The binder covered a mostly helical surface of the head-tail connector protein from Phascolarctobacterium, where methionines and aromatic side chains lay among charged and polar ones.

Target sequence: MDLEEVKLYLRITNDVEDGLLERMMSVAEGIISDAVTGYDEKIMNDRFKAKAEMCQMALIAELYENRNQGGREPKDYGFTVRTMITQMQYWGGG

The starting design, an 87-residue minibinder: SEERRRYARENRRLLIRNLREFARTGDPHLAILAASAAMNILDVLPNAEYLVELVDEIEELMKRFGGYSERDKRDIEMFIRYVKERA

Every structure and outcome here was predicted by computation, and none was tested experimentally.

At the start, the binder relied mainly on helices 2 and 4. Its Met39, Met78, Phe79 and Tyr82 gathered around target Met54, while its His29, Ile32 and Leu33 covered the target's own Phe79. Salt bridges joined binder Asp43 to target Lys51, and binder Arg71 to target Glu62 and Glu65. This design was the first reference, the running best on which each step was built.

Step 1 changed asparagine 40 to glycine and arginine 86 to glutamine, and predicted affinity rose. In helix 2, Asn40 had hydrogen-bonded to target Lys51 and rested against Gln87, which glycine only grazed. In helix 4, Arg86 had held a positive charge near target Arg47, whereas neutral Gln86 lay against that residue and formed a backbone hydrogen bond. Binder Asp43 and Tyr82 also gained hydrogen bonds to the target backbone. Relief of repulsion was a plausible cause, though neither edit was tested alone. Both were carried forward.

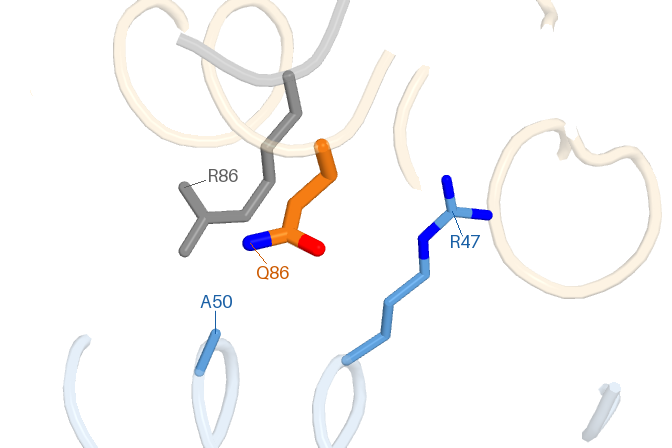
Arginine 86 to glutamine, with the old side chain in gray, the new one in orange, and target Arg47 and Ala50 in blue. Throughout, dashed lines are the polar contacts of just the one model drawn; the text goes by what most predictions agree on, which may be fewer bonds.

In step 2, aspartate 43 to tyrosine with arginine 71 to lysine was predicted to destabilize the complex greatly. Asp43, in helix 2, had paired with target Lys51 and hydrogen-bonded to Trp91 and Gly92, while Arg71, in helix 4, had bridged target Glu62 and Glu65. The variant could not be placed reliably, so disrupted charge pairing was only an inference. The reference stood.

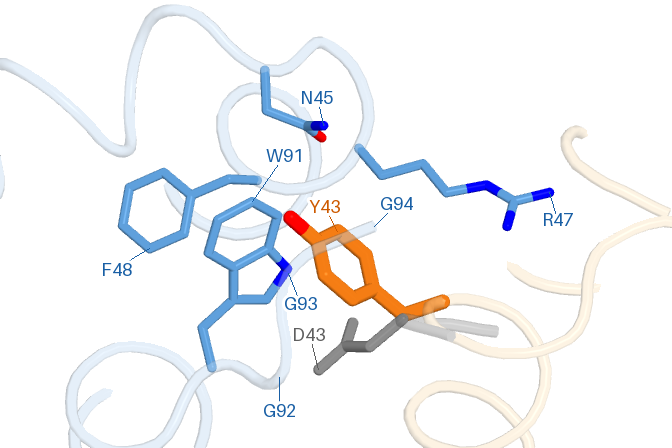
Aspartate 43 to tyrosine, overlaid on the reference pose near target Arg47, Trp91 and Gly92.

Step 3, arginine 74 to asparagine and alanine 87 to tryptophan, was inferior by the score and was dropped. Position 74, in helix 4, kept its contact with target Tyr9, and the terminal tryptophan merely brushed target Arg47, where alanine had made no lasting contact. Binder Tyr7 and Asp43 lost hold of target Gly92, a change not traceable to either edit alone.

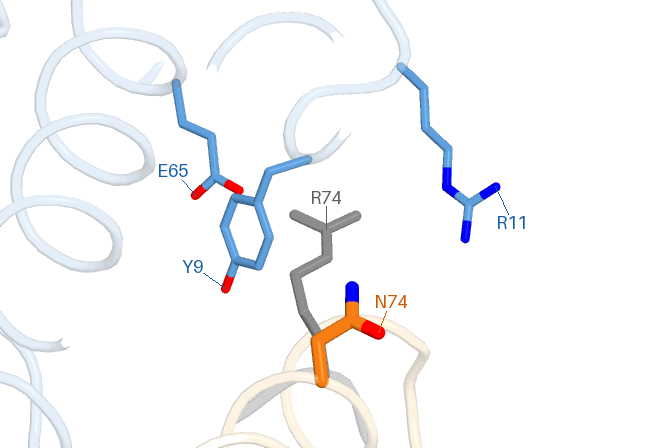
Arginine 74 to asparagine, beside target Tyr9, Arg11 and Glu65.

Step 4 combined leucine 42 to histidine with arginine 71 to methionine, and predicted affinity fell sharply. Leu42, in helix 2, had met target Arg47 through packing and a backbone hydrogen bond. Uncharged methionine could not replace the salt bridges of Arg71, but with no trustworthy pose, the new contacts were unknown. Neither edit was kept.

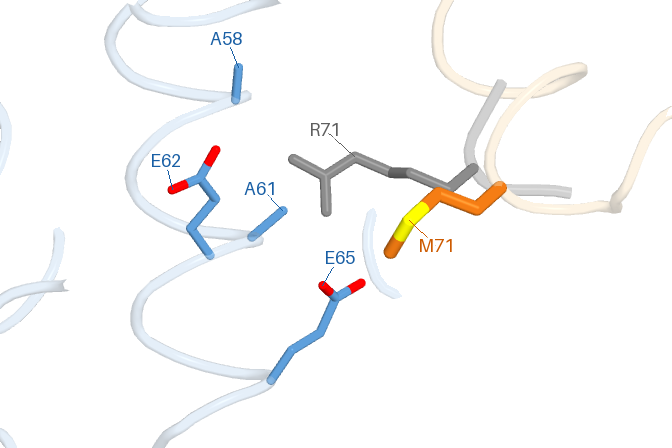
Arginine 71 to methionine, overlaid on the reference pose near target Glu62 and Glu65.

With glutamate 70 to alanine and tyrosine 82 to valine in step 5, predicted affinity decreased. Both sat in helix 4, where position 70 had no steady partner before or after. Tyr82 had spanned target Ala50, Lys51 and Met54 and hydrogen-bonded to the Arg47 backbone, but valine reached only Met54. Contacts with target Gly92 also disappeared. The smaller side chain probably left this patch poorly covered, and the reference was retained.

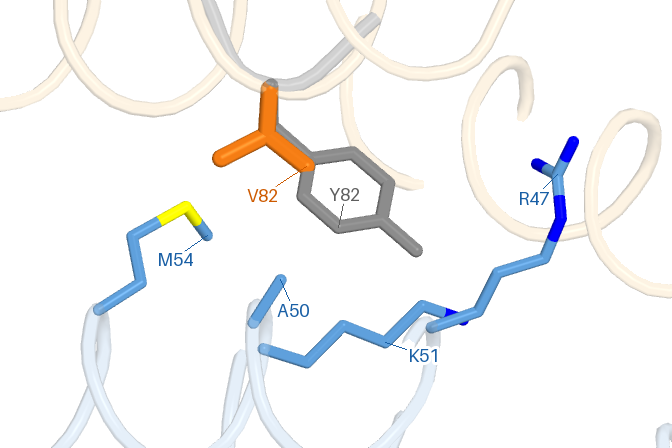
Tyrosine 82 to valine, with target Arg47, Ala50, Lys51 and Met54.

Step 6, histidine 29 to methionine and aspartate 43 to alanine, was predicted to be severely damaging. In helix 2, His29 had leaned on target Phe79, and Asp43 had supplied the carboxylate for target Lys51. No dependable pose emerged to show which change mattered, and both were discarded.

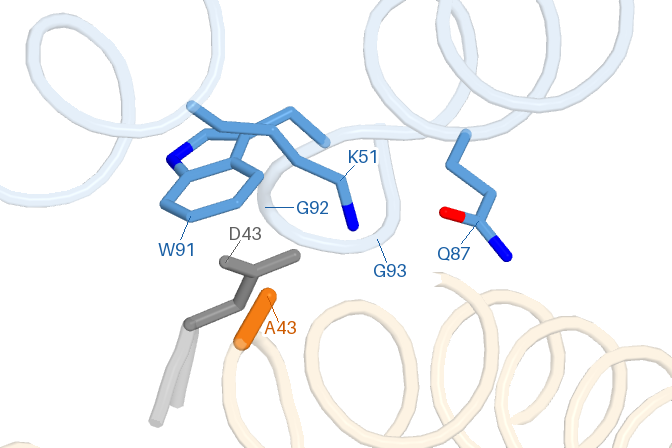
Aspartate 43 to alanine, near target Lys51, Trp91 and Gly92.

Step 7 changed methionine 39 to leucine and phenylalanine 79 to methionine, and predicted affinity increased. In helix 2, Leu39 kept the contact with target Met54 but gave up Lys51. In helix 4, binder Phe79 had pressed against target Met54, Thr80, Thr83 and Met84, a patch that methionine only skimmed. The hydrogen bonds from binder Asp43 and Tyr82 to the target backbone also lapsed. These thinner contacts did not explain the gain. The pair entered the reference.

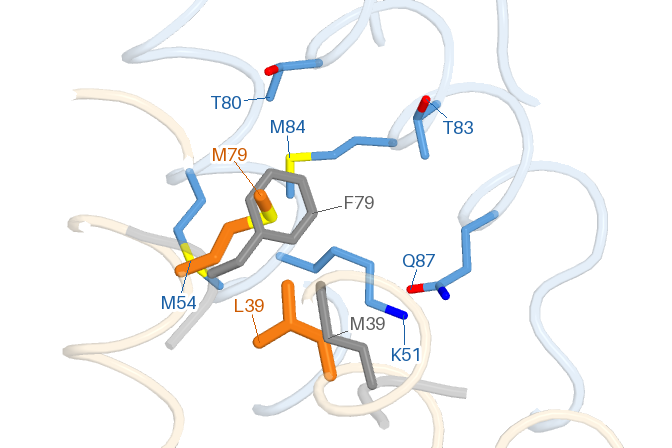
Phenylalanine 79 to methionine and methionine 39 to leucine, among target Lys51, Met54, Thr80 and Met84.

In step 8, asparagine 18 to tyrosine left predicted affinity essentially unchanged. Neither side chain at this helix 1 position engaged the target, although elsewhere binder Arg74 came near the like charge of target Arg11. The edit was not adopted.

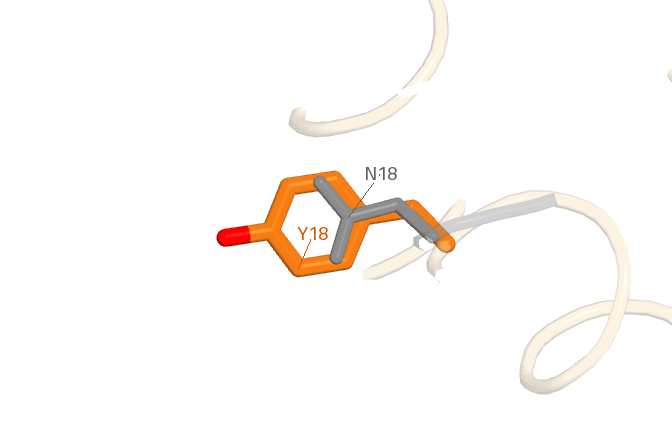
Asparagine 18 to tyrosine, with no target residue near enough to draw.

Step 9, aspartate 75 to glutamate, was predicted to stabilize the complex. This helix 4 residue kept its packing and hydrogen bond with target Thr80 and, being a methylene longer, also reached target Ala58. Binder Glu70 gained a salt bridge to target Arg11, while binder Ile32 lost touch with target Thr83. The added reach and pairing apparently outweighed having like charges close together, binder Glu75 by target Glu62 and binder Arg74 by target Arg11. This variant became the reference.

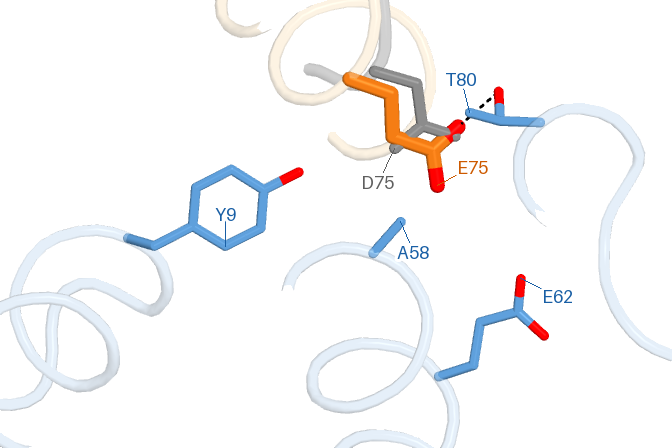
Aspartate 75 to glutamate, with target Tyr9, Ala58, Glu62 and Thr80.

Step 10 paired leucine 45 to tyrosine with arginine 71 to tyrosine and was far inferior by the score. Loop position 45 lost its faint touch on target Arg47. Tyr71 lay against target Ala61 and Glu65 but could not form arginine's salt bridge, and binder Glu75 slipped off target Ala58. New contacts around target Met54 and Met84 seemingly did not compensate, so the reference held.

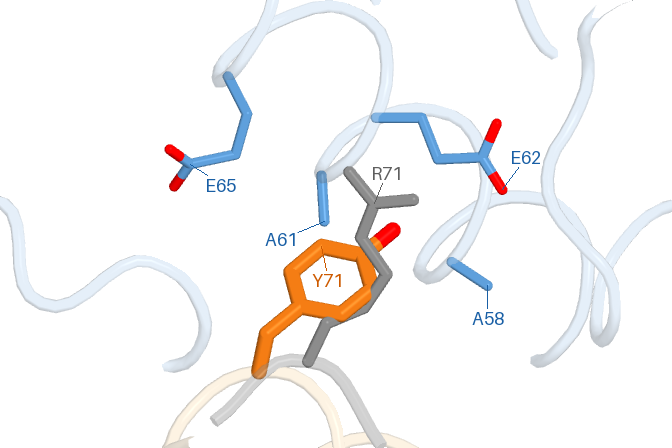
Arginine 71 to tyrosine, beside target Ala58, Ala61, Glu62 and Glu65.

Glutamate 60 to arginine, in step 11, was predicted to be tolerated, with no clear gain. Position 60, in helix 3, stayed clear of the target with either charge, which probably explained the indifference. Binder Arg74 picked up a hydrogen bond to the backbone of target Tyr9, but the edit was left behind.

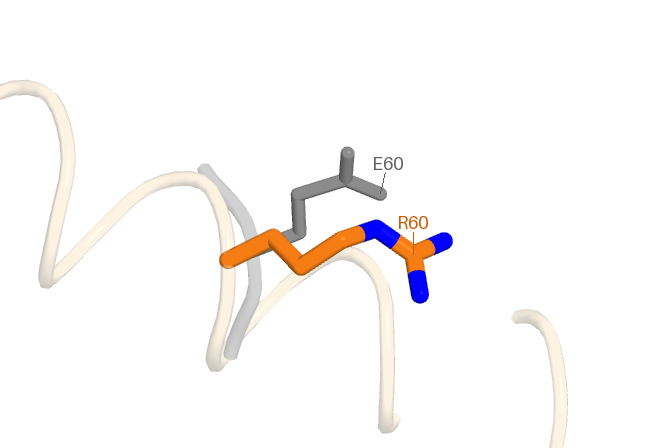
Glutamate 60 to arginine, with no target residue within drawing distance.

After tyrosine 7 to glutamate and tyrosine 82 to phenylalanine in step 12, predicted affinity fell steeply. Position 7, in helix 1, lost a glancing contact with target Gln87. Phe82 still covered target Ala50 and Met54 and added Lys51, but the binder shifted, separating its Arg71 from target Glu65 and its Glu75 from target Ala58. Either the new charge or the missing hydroxyl could have been responsible. Both edits were dropped.

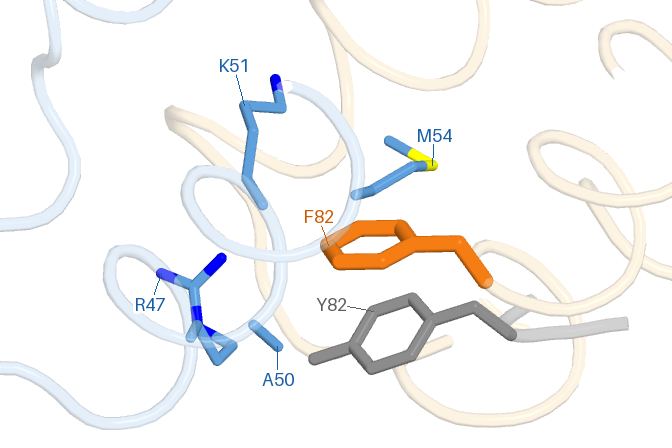
Tyrosine 82 to phenylalanine, near target Arg47, Ala50, Lys51 and Met54.

Step 13, asparagine 18 to tyrosine with leucine 33 to arginine, was about level by the score. Position 18 again stayed off the target. In helix 2, Arg33 rested on target Phe79 as leucine had, presumably through its aliphatic stem. Other small contacts came and went, including the loss of binder His29 from that ring. The reference did not change.

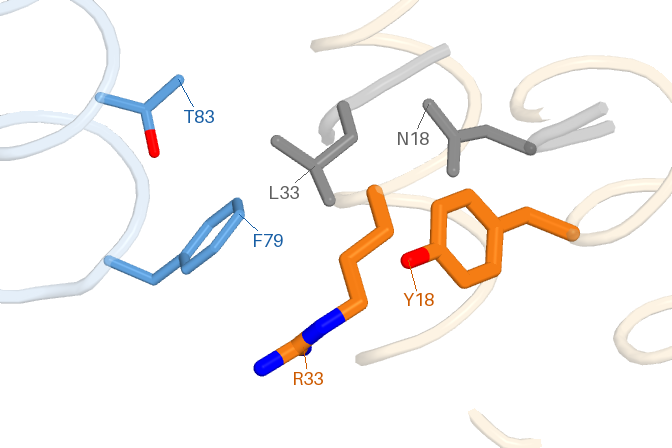
Leucine 33 to arginine and asparagine 18 to tyrosine, with target Phe79 and Thr83.

Step 14 changed arginine 12 to tyrosine and glycine 40 to asparagine, which was predicted to destabilize the complex strongly. Position 12, in helix 1, had no lasting target contact in either form. Gly40 had lightly touched target Lys51 and Gln87, and the restored asparagine hydrogen-bonded to Gln87. The contacts offered no reason for so large a loss, and the pair was set aside.

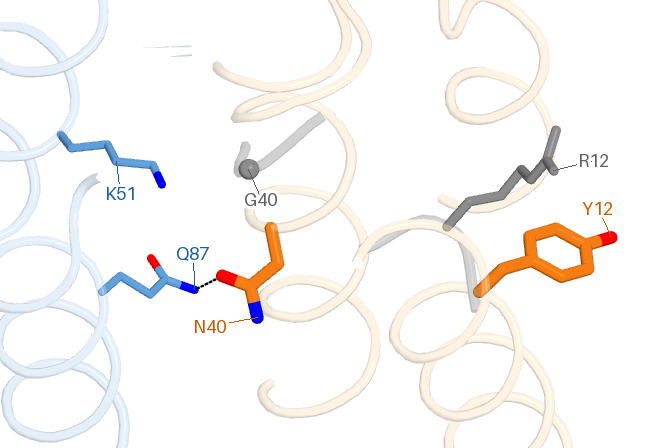
Glycine 40 to asparagine and arginine 12 to tyrosine, with target Lys51 and Gln87.

In step 15, leucine 33 to glycine greatly decreased predicted affinity. Leucine had lain against target Phe79, which glycine scarcely reached. Since arginine had been tolerated here, the position seemed to need a side chain long enough to cover the ring. Glycine may also have loosened the helix. Leucine stayed.

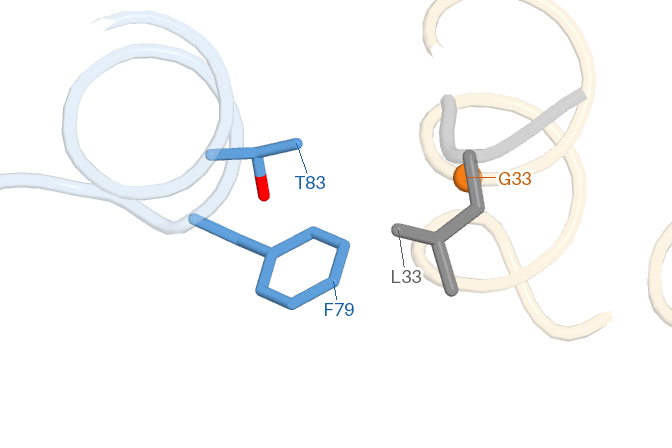
Leucine 33 to glycine, beside target Phe79 and Thr83.

Step 16, alanine 37 to arginine and glutamate 75 to alanine, was predicted to be highly damaging. In helix 2, position 37 lost its slight contact with target Gln87. Ala75 made a backbone hydrogen bond to target Tyr9 but gave up target Ala58 and Thr80, while binder Arg74 gained contacts with target Tyr9 and Arg11. This fitted a need for reach at position 75, though Arg37 may have contributed. Neither edit was kept.

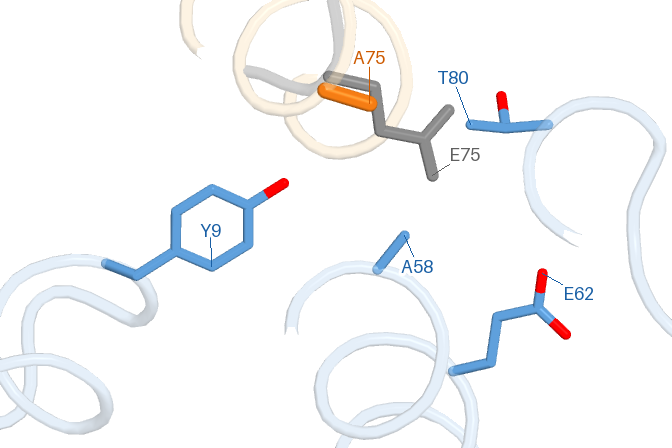
Glutamate 75 to alanine, with target Tyr9, Ala58, Glu62 and Thr80.

The best design was the reference from step 9, which carried Leu39, Gly40, Glu75, Met79 and Gln86. It was far superior to the start by the score, and its interface was predicted with confidence.

Final sequence: SEERRRYARENRRLLIRNLREFARTGDPHLAILAASAALGILDVLPNAEYLVELVDEIEELMKRFGGYSERDKREIEMMIRYVKEQA

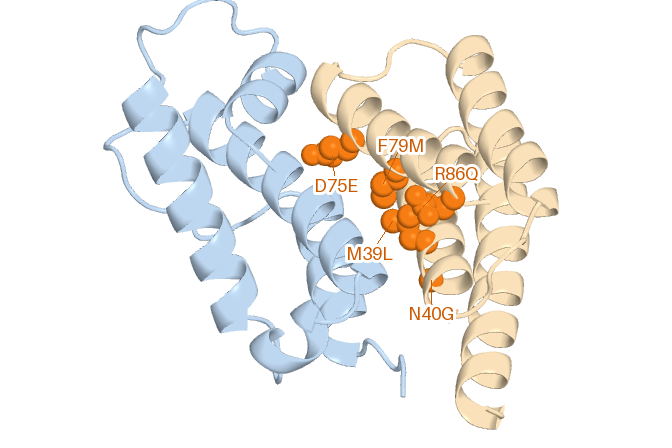
The whole final complex, with the target in pale blue, the binder in pale orange, and side chains that differ from the start as orange spheres.

Overall, the predictions favored a binder that surrounded target Met54 with nonpolar bulk from Leu39, Met78 and Tyr82, and covered target Phe79 with His29, Ile32 and a substantial side chain at position 33. Around these patches they favored binder Glu75 reaching target Ala58 and Thr80, an acid at position 43 for target Lys51, and arginine at position 71 for target Glu65. Support for the last two came only from paired edits, as did that for Leu39, a small Gly40, a flexible Met79 and a neutral Gln86. The clearest thing to avoid was glycine at position 33. With less certainty, the predictions also argued against replacing binder Asp43, Arg71 or Tyr82, trimming Glu75 to alanine, or restoring asparagine at position 40.